Designing a nanobody against a STAS/SEC14 domain protein

The target was a STAS/SEC14 domain-containing protein from Sphingomonadaceae, possibly just one domain of the full protein. The binder was a nanobody, and both chains are numbered sequentially, without any antibody numbering scheme.

Target sequence: MYEITFRPAIDLIDIKWSGAFSPDIVATYAREVYAGFTSHKFSPGYLLRIDMSESAVQPQDAVVAFGEMFDGFPKASRIAIVTPSRLARMQVQRVMTQPYLRVFDRAEPALAWLTDRQTCLA

Starting nanobody: QVQLQESGGGLVQAGGSLRLSCTVSGRTSSVKVLGWFRQAAGKGREFVAAMSWKYGFAYHTDSVKGRFTISKDSAKNTMYLQMNSLKPEDTAVYYCAHSTKKNIYTDPKDYDNWGQGTQVTVSS

The two are predicted to dock like this:
């Protein structure tokens, strides 16, 4: 099960997963994210949160498939992944290697980081 | 490792259509993101559209949304840009480009391999 909330006023795509991955569910999810990206007029540079804190631990093949479905998607400016455990963090970090991605253990700090615009001067 | 060749440019009246092609050769199994850029006289290269090769996700810049459509034919290793409702401001050299990045970027400096370009001229 997944829920996708598009919040264009703050340039955020907000995703929550609760449950197991399968190729069919991941494919449907990818199409839905892409359709919403287009209909809500998002552009490269958006913010992305993927909250997996209530997901079961997944087989490595499923984590790889999930990460690959986002390959080729327009570039985010920041990606926050919320994971339930250190093991899940390591699985995500093997697969999703973007330099603008951070992993959190709770959703509130993740959202705070995404919306706390550090200056771009640095 | 990846070679790109554009074709399909030319002269067309305002309101007309053209289809550009980009044939991809070399290490085609490693193709990740392909895009179209354009360069008007005296200007820098401007992002037009790009797509992921494997999953077909596409992004078009705002000035061409609804008029231009990026697409592919994987069997022919060819990317297309269908250009409808052309305007004089679309006049430029159009370049096909490949990125080694996994995601769609819009800055020309994030693209590594470029074609030689094809001229599109739209007369009023």
């Amino acid at each position: 099960m997944y829920e996708i909330t598009f919040r264009p006023a703050i340039d955020l795509i907000d995703i929550k997963w609760s449950g197991a991955f399968s190729p069919d569910i991941v494919a449907t999810y990818a199409r839905e994210v892409y359709a919403g990206f287009t209909s809500h007029k998002f552009s490269p540079g958006y913010l992305l949160r993927i909250d997996m804190s209530e997901s079961a631990v997944q087989p490595q093949d499923a984590v790889v498939a999930f990460g690959e479905m986002f390959d080729g998607f327009p570039k985010a400016s920041r990606i926050a992944i919320v994971t339930p455990s250190r093991l899940a963090r390591m699985q995500v970090q093997r697969v999703m290697t973007q330099p603008y991605l951070r992993v959190f253990d709770r959703a509130e700090p993740a959202l705070a980081w995404l919306t706390d615009r550090q200056t771009c001067l640095a | 490792q990846v070679q790109l060749q554009e074709s399909g440019g030319g002269l067309v009246q305002a309101g007309g259509s053209l289809r550009l092609s980009c044939t991809v050769s070399g290490r085609t199994s490693s193709v990740k993101v392909l895009g179209w850029f354009r360069q008007a006289a005296g200007k820098g290269r401007e992002f037009v559209a790009a797509m992921s090769w494997k999953y077909g996700f596409a992004y078009h810049t705002d000035s061409v949304k609804g008029r231009f459509t990026i697409s592919k034919d994987s069997a022919k290793n060819t990317m297309y840009l269908q250009m409808n409702s052309l305007k004089p401001e679309d006049t430029a050299v159009y370049y096909c480009a490949h990125s080694t990045k996994k995601n769609i970027y819009t800055d020309p400096k994030d693209y590594d391999n470029w074609g030689q370009g094809t001229q599109v001229t739209v007369s009023s």

The site combined helix and loop. On the target, helical residues including Y34, F37, E68, M69 and F70 lay near two loop stretches, F42 to P44 and D71 to K75. The starting nanobody met them with its CDR2 and CDR3 loops.

Every structure and every effect on binding described here came from a prediction model, with no laboratory test behind it. In each round, a script mutated the best nanobody so far, called the incumbent, and the variant was compared with it.

Round 1. I104→G removed a CDR3 side chain that rested on the target's P74, at a position whose backbone hydrogen-bonded to target F73 and K75. Basically, it pushed predicted binding far downward. The model could not place the variant reliably. Glycine is flexible and has nothing to pack with, so it may have loosened the backbone pairing.

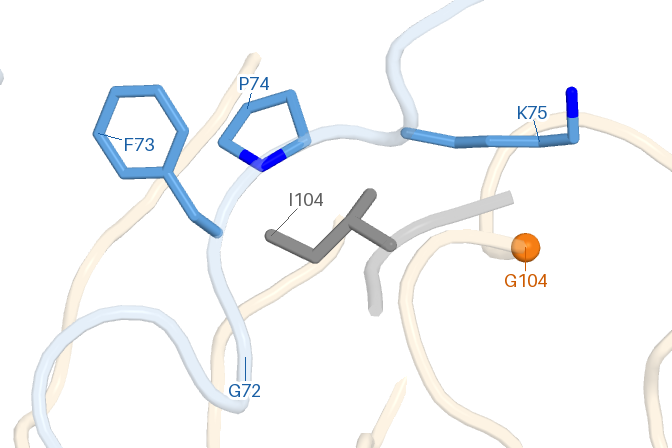
I104→G overlaid on the incumbent's pose near target F73, P74 and K75, with the old side chain gray, the new one orange and target residues blue. Throughout, dashed lines are the polar contacts of just the one model drawn; the description keeps to bonds found in a majority of the models.

Round 2. Y105→N replaced a CDR3 ring that lay against the target's K75 with a small polar group. The computed outcome was a complex about as stable as before, and the incumbent stayed. Asparagine only grazed that lysine, which suggested the ring's contact had contributed little.

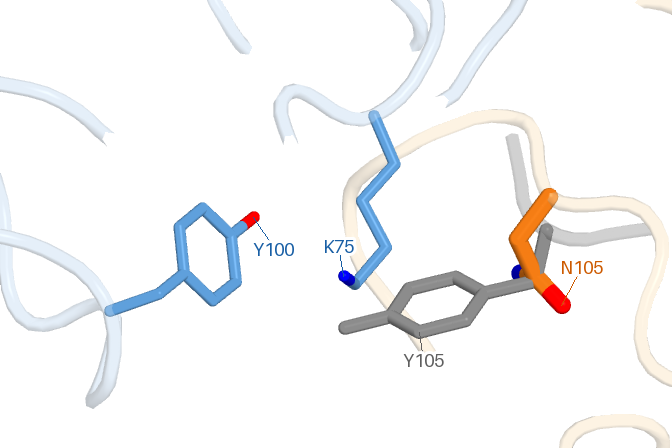
Y105→N beside target K75 and Y100.

Round 3. Y105→M swapped the same tyrosine, the neighbor of target K75, for a flexible nonpolar chain. Here the mutation kept predicted binding roughly steady and was not adopted. Methionine still leaned on that lysine, while the nanobody's Y55 stopped packing against target E68. Position 105 appeared tolerant of quite different chemistry.

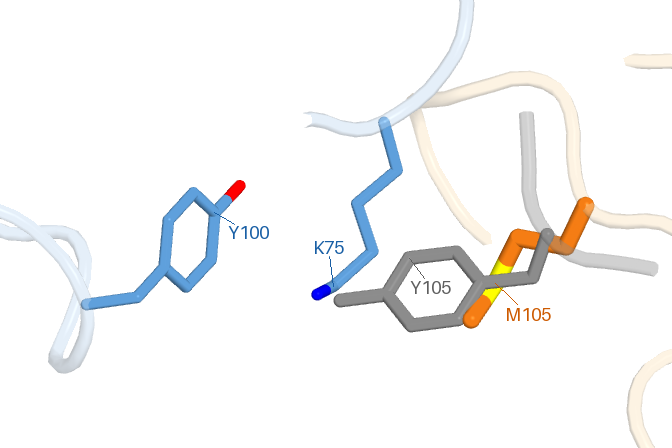
Y105→M with target K75 and Y100.

Round 4. Y55→M + N103→S changed both loops. In CDR2, Y55 had touched target E68 and D71 and hydrogen-bonded to the E68 backbone. In CDR3, N103 had touched target K75 and hydrogen-bonded to target Y100 and the backbone of F70 and F73. With this pair, binding was expected to increase, and the variant became the incumbent.

M55 settled against the target's M69, a natural nonpolar partner, while S103 kept only the F73 bond and K75 contact. The nanobody's K32 gained a salt bridge to target D71, and its F57 reached target F37 and P74, although its A58 lost a backbone bond to target Y34. Better packing may have outweighed the lost hydrogen bonds, but neither mutation could be credited alone.

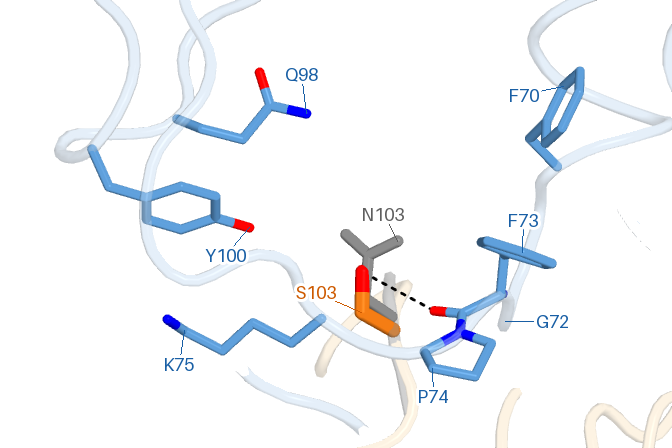
The N103→S half of the pair, among target F70, F73, K75 and Y100.

Round 5. I104→G was tried on the new incumbent, where isoleucine still touched target P74 and paired with the backbone of F73 and K75. It produced a predicted loss in binding and was dropped. G104 merely brushed target P44 and K75. The nanobody's K102 and S103 lost their bonds to target G72 and F73, and S103 paired with the K75 backbone instead. The loop seemed to slip without a side chain to seat it.

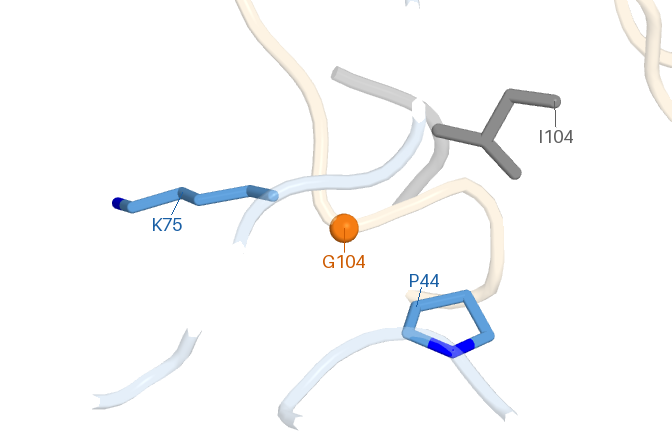
I104→G near target P44 and K75, with the earlier nanobody overlaid on the new pose.

Round 6. F57→G deleted the CDR2 ring nestled among the target's Y34, F37, F73 and P74. The variant came out far behind the incumbent in the prediction. No dependable binding arrangement emerged, probably because glycine left this largely aromatic patch uncovered.

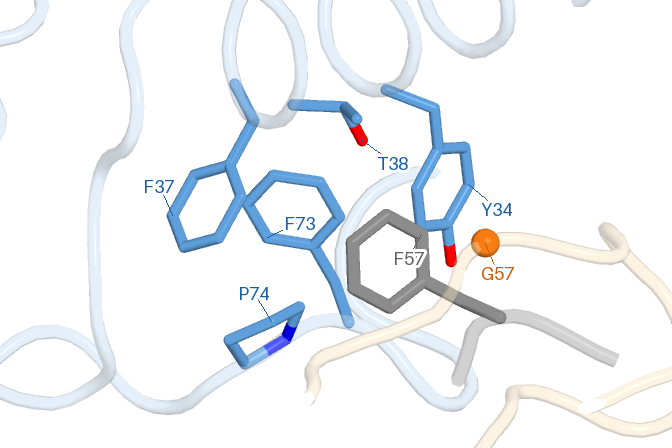
F57→G with target Y34, F37, F73 and P74.

Round 7. S103→Y put a large ring in place of the serine that bonded to the target's F73 backbone and touched K75. Basically, this moved predicted binding downward, so serine stayed. Tyrosine packed against both target residues and hydrogen-bonded to target Q98, and the nanobody's K102 gained contacts that included a salt bridge to target D71. These additions did not explain the loss, though giving up the F73 bond to fit a bulky ring may have played a part.

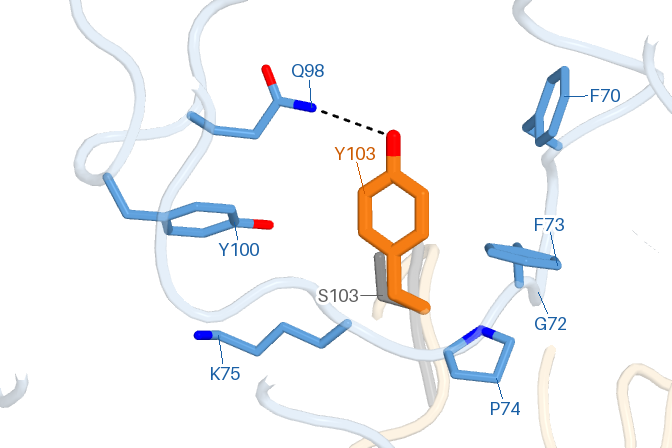
S103→Y among target F73, K75, Q98 and Y100.

Round 8. K32→M + I104→V removed the CDR1 charge paired with target D71 and shortened the side chain resting on target P74. The modelled outcome was a less stable complex, and neither mutation was kept. M32 hardly reached the aspartate, while V104 held its backbone bonds but lost the proline contact. The missing salt bridge, the reduced packing or both could have been responsible.

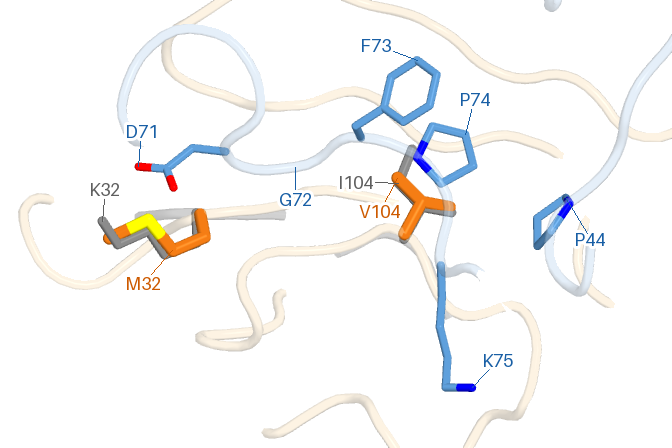
K32→M + I104→V with target D71, F73, P74 and K75.

Round 9. K54→Y + F57→L altered two CDR2 residues: a lysine that by now only skimmed target E68, and the ring lying on target Y34, F37, F73 and P74. Here the pair lowered predicted binding sharply. The model found no convincing placement, and this round alone could not separate the two mutations.

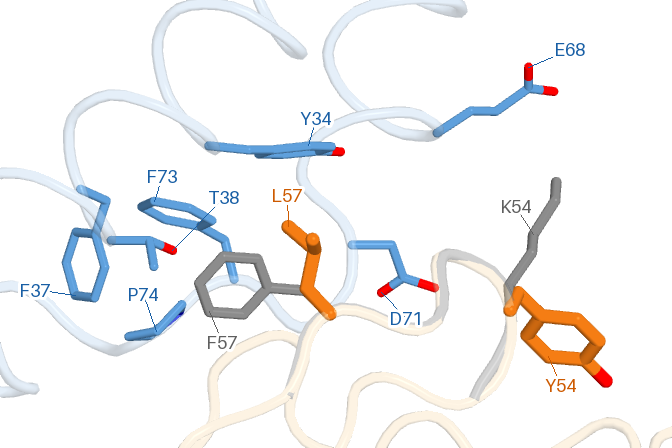
K54→Y + F57→L overlaid on the incumbent's pose near target Y34, F37, E68 and F73.

Round 10. F57→L by itself exchanged that ring, with its contacts to target Y34, F37, F73 and P74, for a branched aliphatic group. Binding was expected to fall steeply relative to the incumbent. Again the placement was uncertain, so leucine was enough to account for the previous result. Being hydrophobic apparently did not suffice, and the patch seemed to prefer a broad, flat ring.

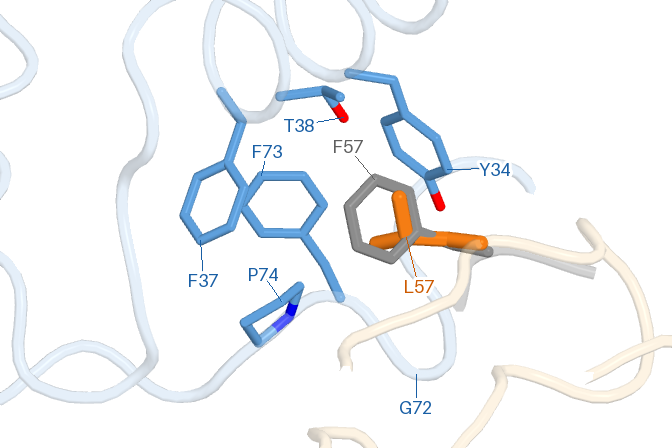
F57→L beside target Y34, F37, F73 and P74.

Round 11. I104→L moved the branch point of the side chain on target P74, at the position paired with the backbone of F73 and K75. Introduced into the incumbent, it produced a predicted gain in binding and was carried forward. Leucine kept the same contacts, and the nanobody's S103 lost its bond to target F73, so the contacts did not explain the gain. Leucine's shape may simply have fitted more comfortably.

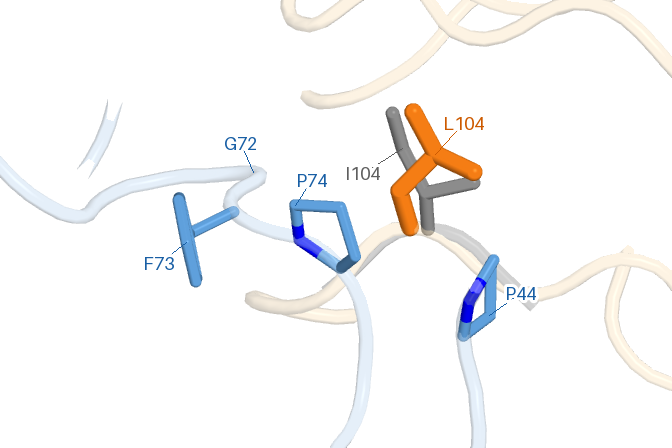
I104→L near target P44, F73 and P74.

Round 12. F57→Y added a hydroxyl to the ring, which in this incumbent touched target Y34, F37 and P74. The variant was predicted to come out ahead, and it took over as incumbent. Y57 lay against target Y34, M69, F70 and F73 and hydrogen-bonded to the M69 backbone, while the nanobody's A58 regained its bond to target Y34. Tyrosine probably suited the patch because it combined aromatic packing with a polar tip that could anchor it.

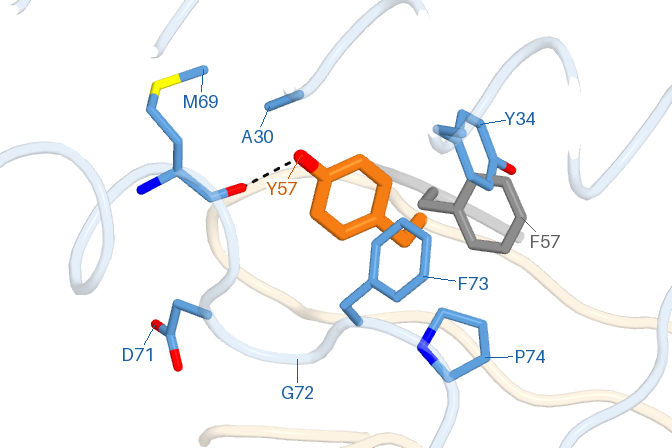
F57→Y among target Y34, M69, F73 and P74.

Round 13. Y59→L replaced a CDR2 tyrosine that covered target F37, S43 and P44 and hydrogen-bonded to S43. Basically, it drove predicted binding a long way down. Of those partners, leucine reached only P44. Although the nanobody's K65 picked up target S43, its K32 lost the salt bridge, and its K102 and L104 lost backbone bonds to target G72 and F73. Such distant losses suggested that Y59 helped orient the whole nanobody.

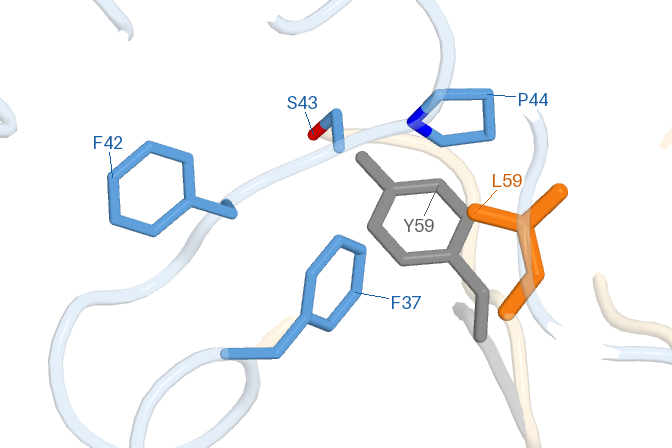
Y59→L with target F37, S43 and P44.

Round 14. S103→W placed the largest side chain where serine now simply touched target K75. The computed outcome was a strongly destabilized complex. The variant could not be positioned with confidence. Together with the tyrosine result, this pointed to limited room beside the target's loop.

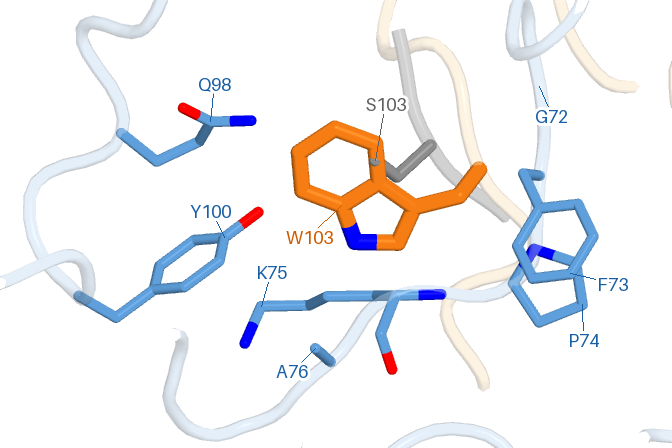
S103→W overlaid on the incumbent's pose near target F73, K75, Q98 and Y100.

Round 15. Y57→F + Y59→L changed both CDR2 tyrosines. The first had packed among target Y34, M69, F70 and F73 and bonded to the M69 backbone, and the second had covered target F37, S43 and P44. Here the pair cut predicted binding heavily, and no reliable pose remained. Each substitution had been the less favored option separately, and together they removed the hydroxyls that bonded to target M69 and S43.

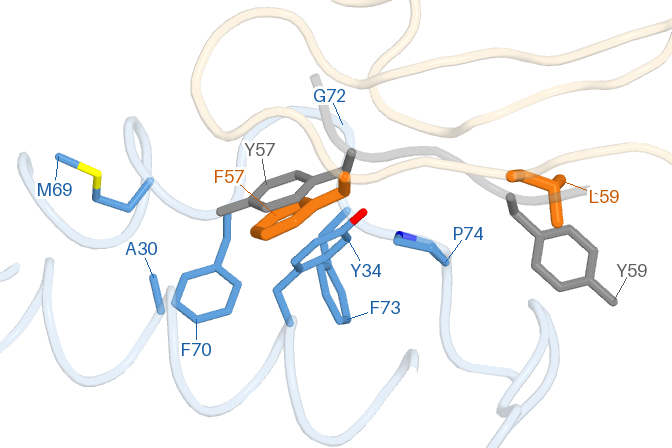
The Y57→F + Y59→L variant near target Y34, M69, F70 and F73.

Round 16. K32→R exchanged the lysine paired with target D71 for another positive residue. Binding was expected to stay about level with the incumbent, which kept its place. Arginine formed the same salt bridge, so either cation seemed able to serve.

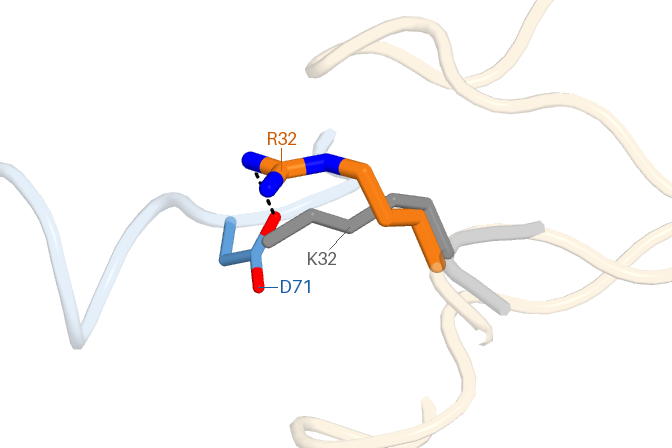
K32→R next to target D71.

Round 17. S52→P + Y57→D replaced a CDR2 serine touching target G72 and the tyrosine lying on target Y34, M69, F70 and F73. The pair produced a large predicted loss in binding. The model gave no trustworthy arrangement. Aspartate put a charge on a nonpolar patch and proline may have distorted the loop, but their effects were not isolated.

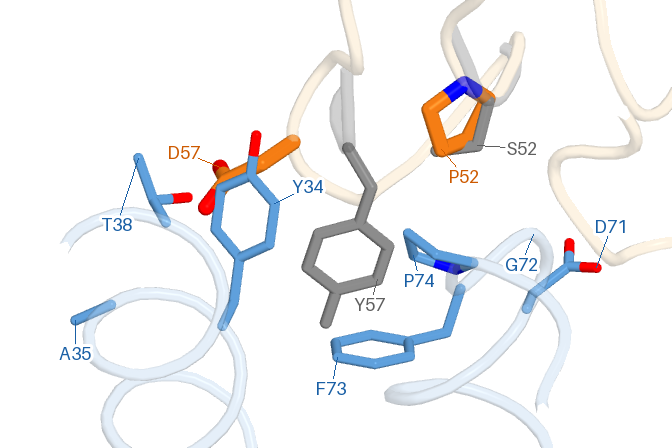
S52→P + Y57→D overlaid on the incumbent's pose near target Y34, G72 and F73.

Round 18. Y57→L removed both the ring packed among target Y34, M69, F70 and F73 and the hydroxyl bonded to the M69 backbone. In the prediction it came out far behind the incumbent. Leucine touched only target Y34 and F73, and the nanobody's A58 lost its backbone bond to Y34. As before, an aliphatic side chain seemed unable to stand in for the ring.

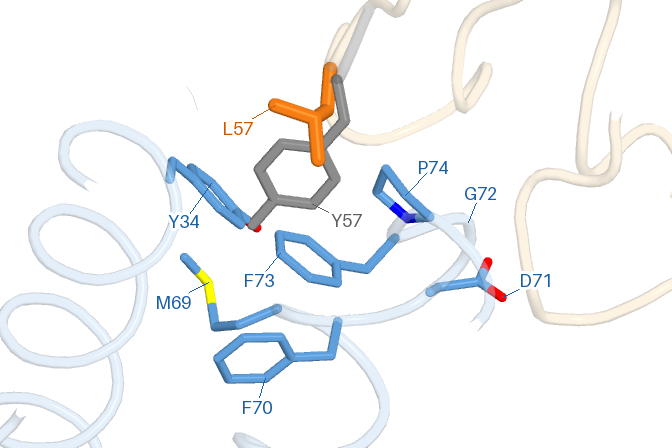
Y57→L among target Y34, M69, F70 and F73.

The best design overall was the incumbent from round 12, carrying Y55→M + F57→Y + N103→S + I104→L. It was predicted to bind far better than the starting nanobody, and its interface was modelled with confidence.

Final nanobody: QVQLQESGGGLVQAGGSLRLSCTVSGRTSSVKVLGWFRQAAGKGREFVAAMSWKMGYAYHTDSVKGRFTISKDSAKNTMYLQMNSLKPEDTAVYYCAHSTKKSLYTDPKDYDNWGQGTQVTVSS

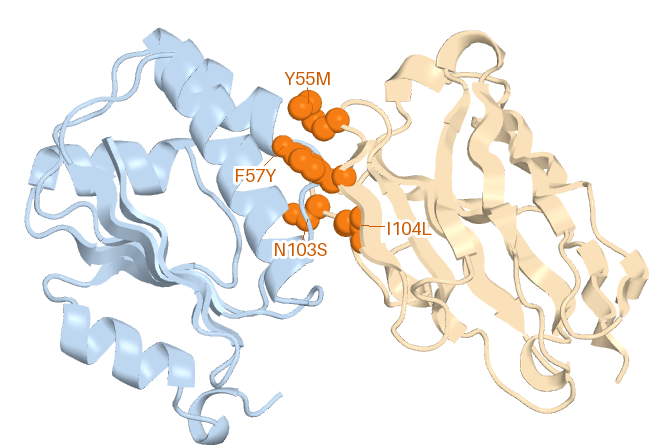
The whole final complex, with the target pale blue, the nanobody pale orange and the side chains that differ from the start shown as orange spheres.

For this target, the predictions favored two aromatic anchors in CDR2. Nanobody position 57 did best as tyrosine, packing among target Y34, M69, F70 and F73 and bonding to the M69 backbone. Tyrosine was also favored over leucine at 59, where it spanned target F37, S43 and P44. In CDR3, the favored arrangement paired the backbone of nanobody residues 102 and 104 with the target's G72 to K75 loop, with leucine the best side chain tried at 104.

Around that core, the predictions supported a small residue at nanobody position 103 and methionine at 55 against target M69, although those two arrived together. Lysine or arginine at nanobody position 32 could pair with target D71, and 105 accepted varied side chains. The choices to avoid, by these predictions, were glycine or leucine at 57, leucine at 59, glycine at 104 and bulky rings at 103.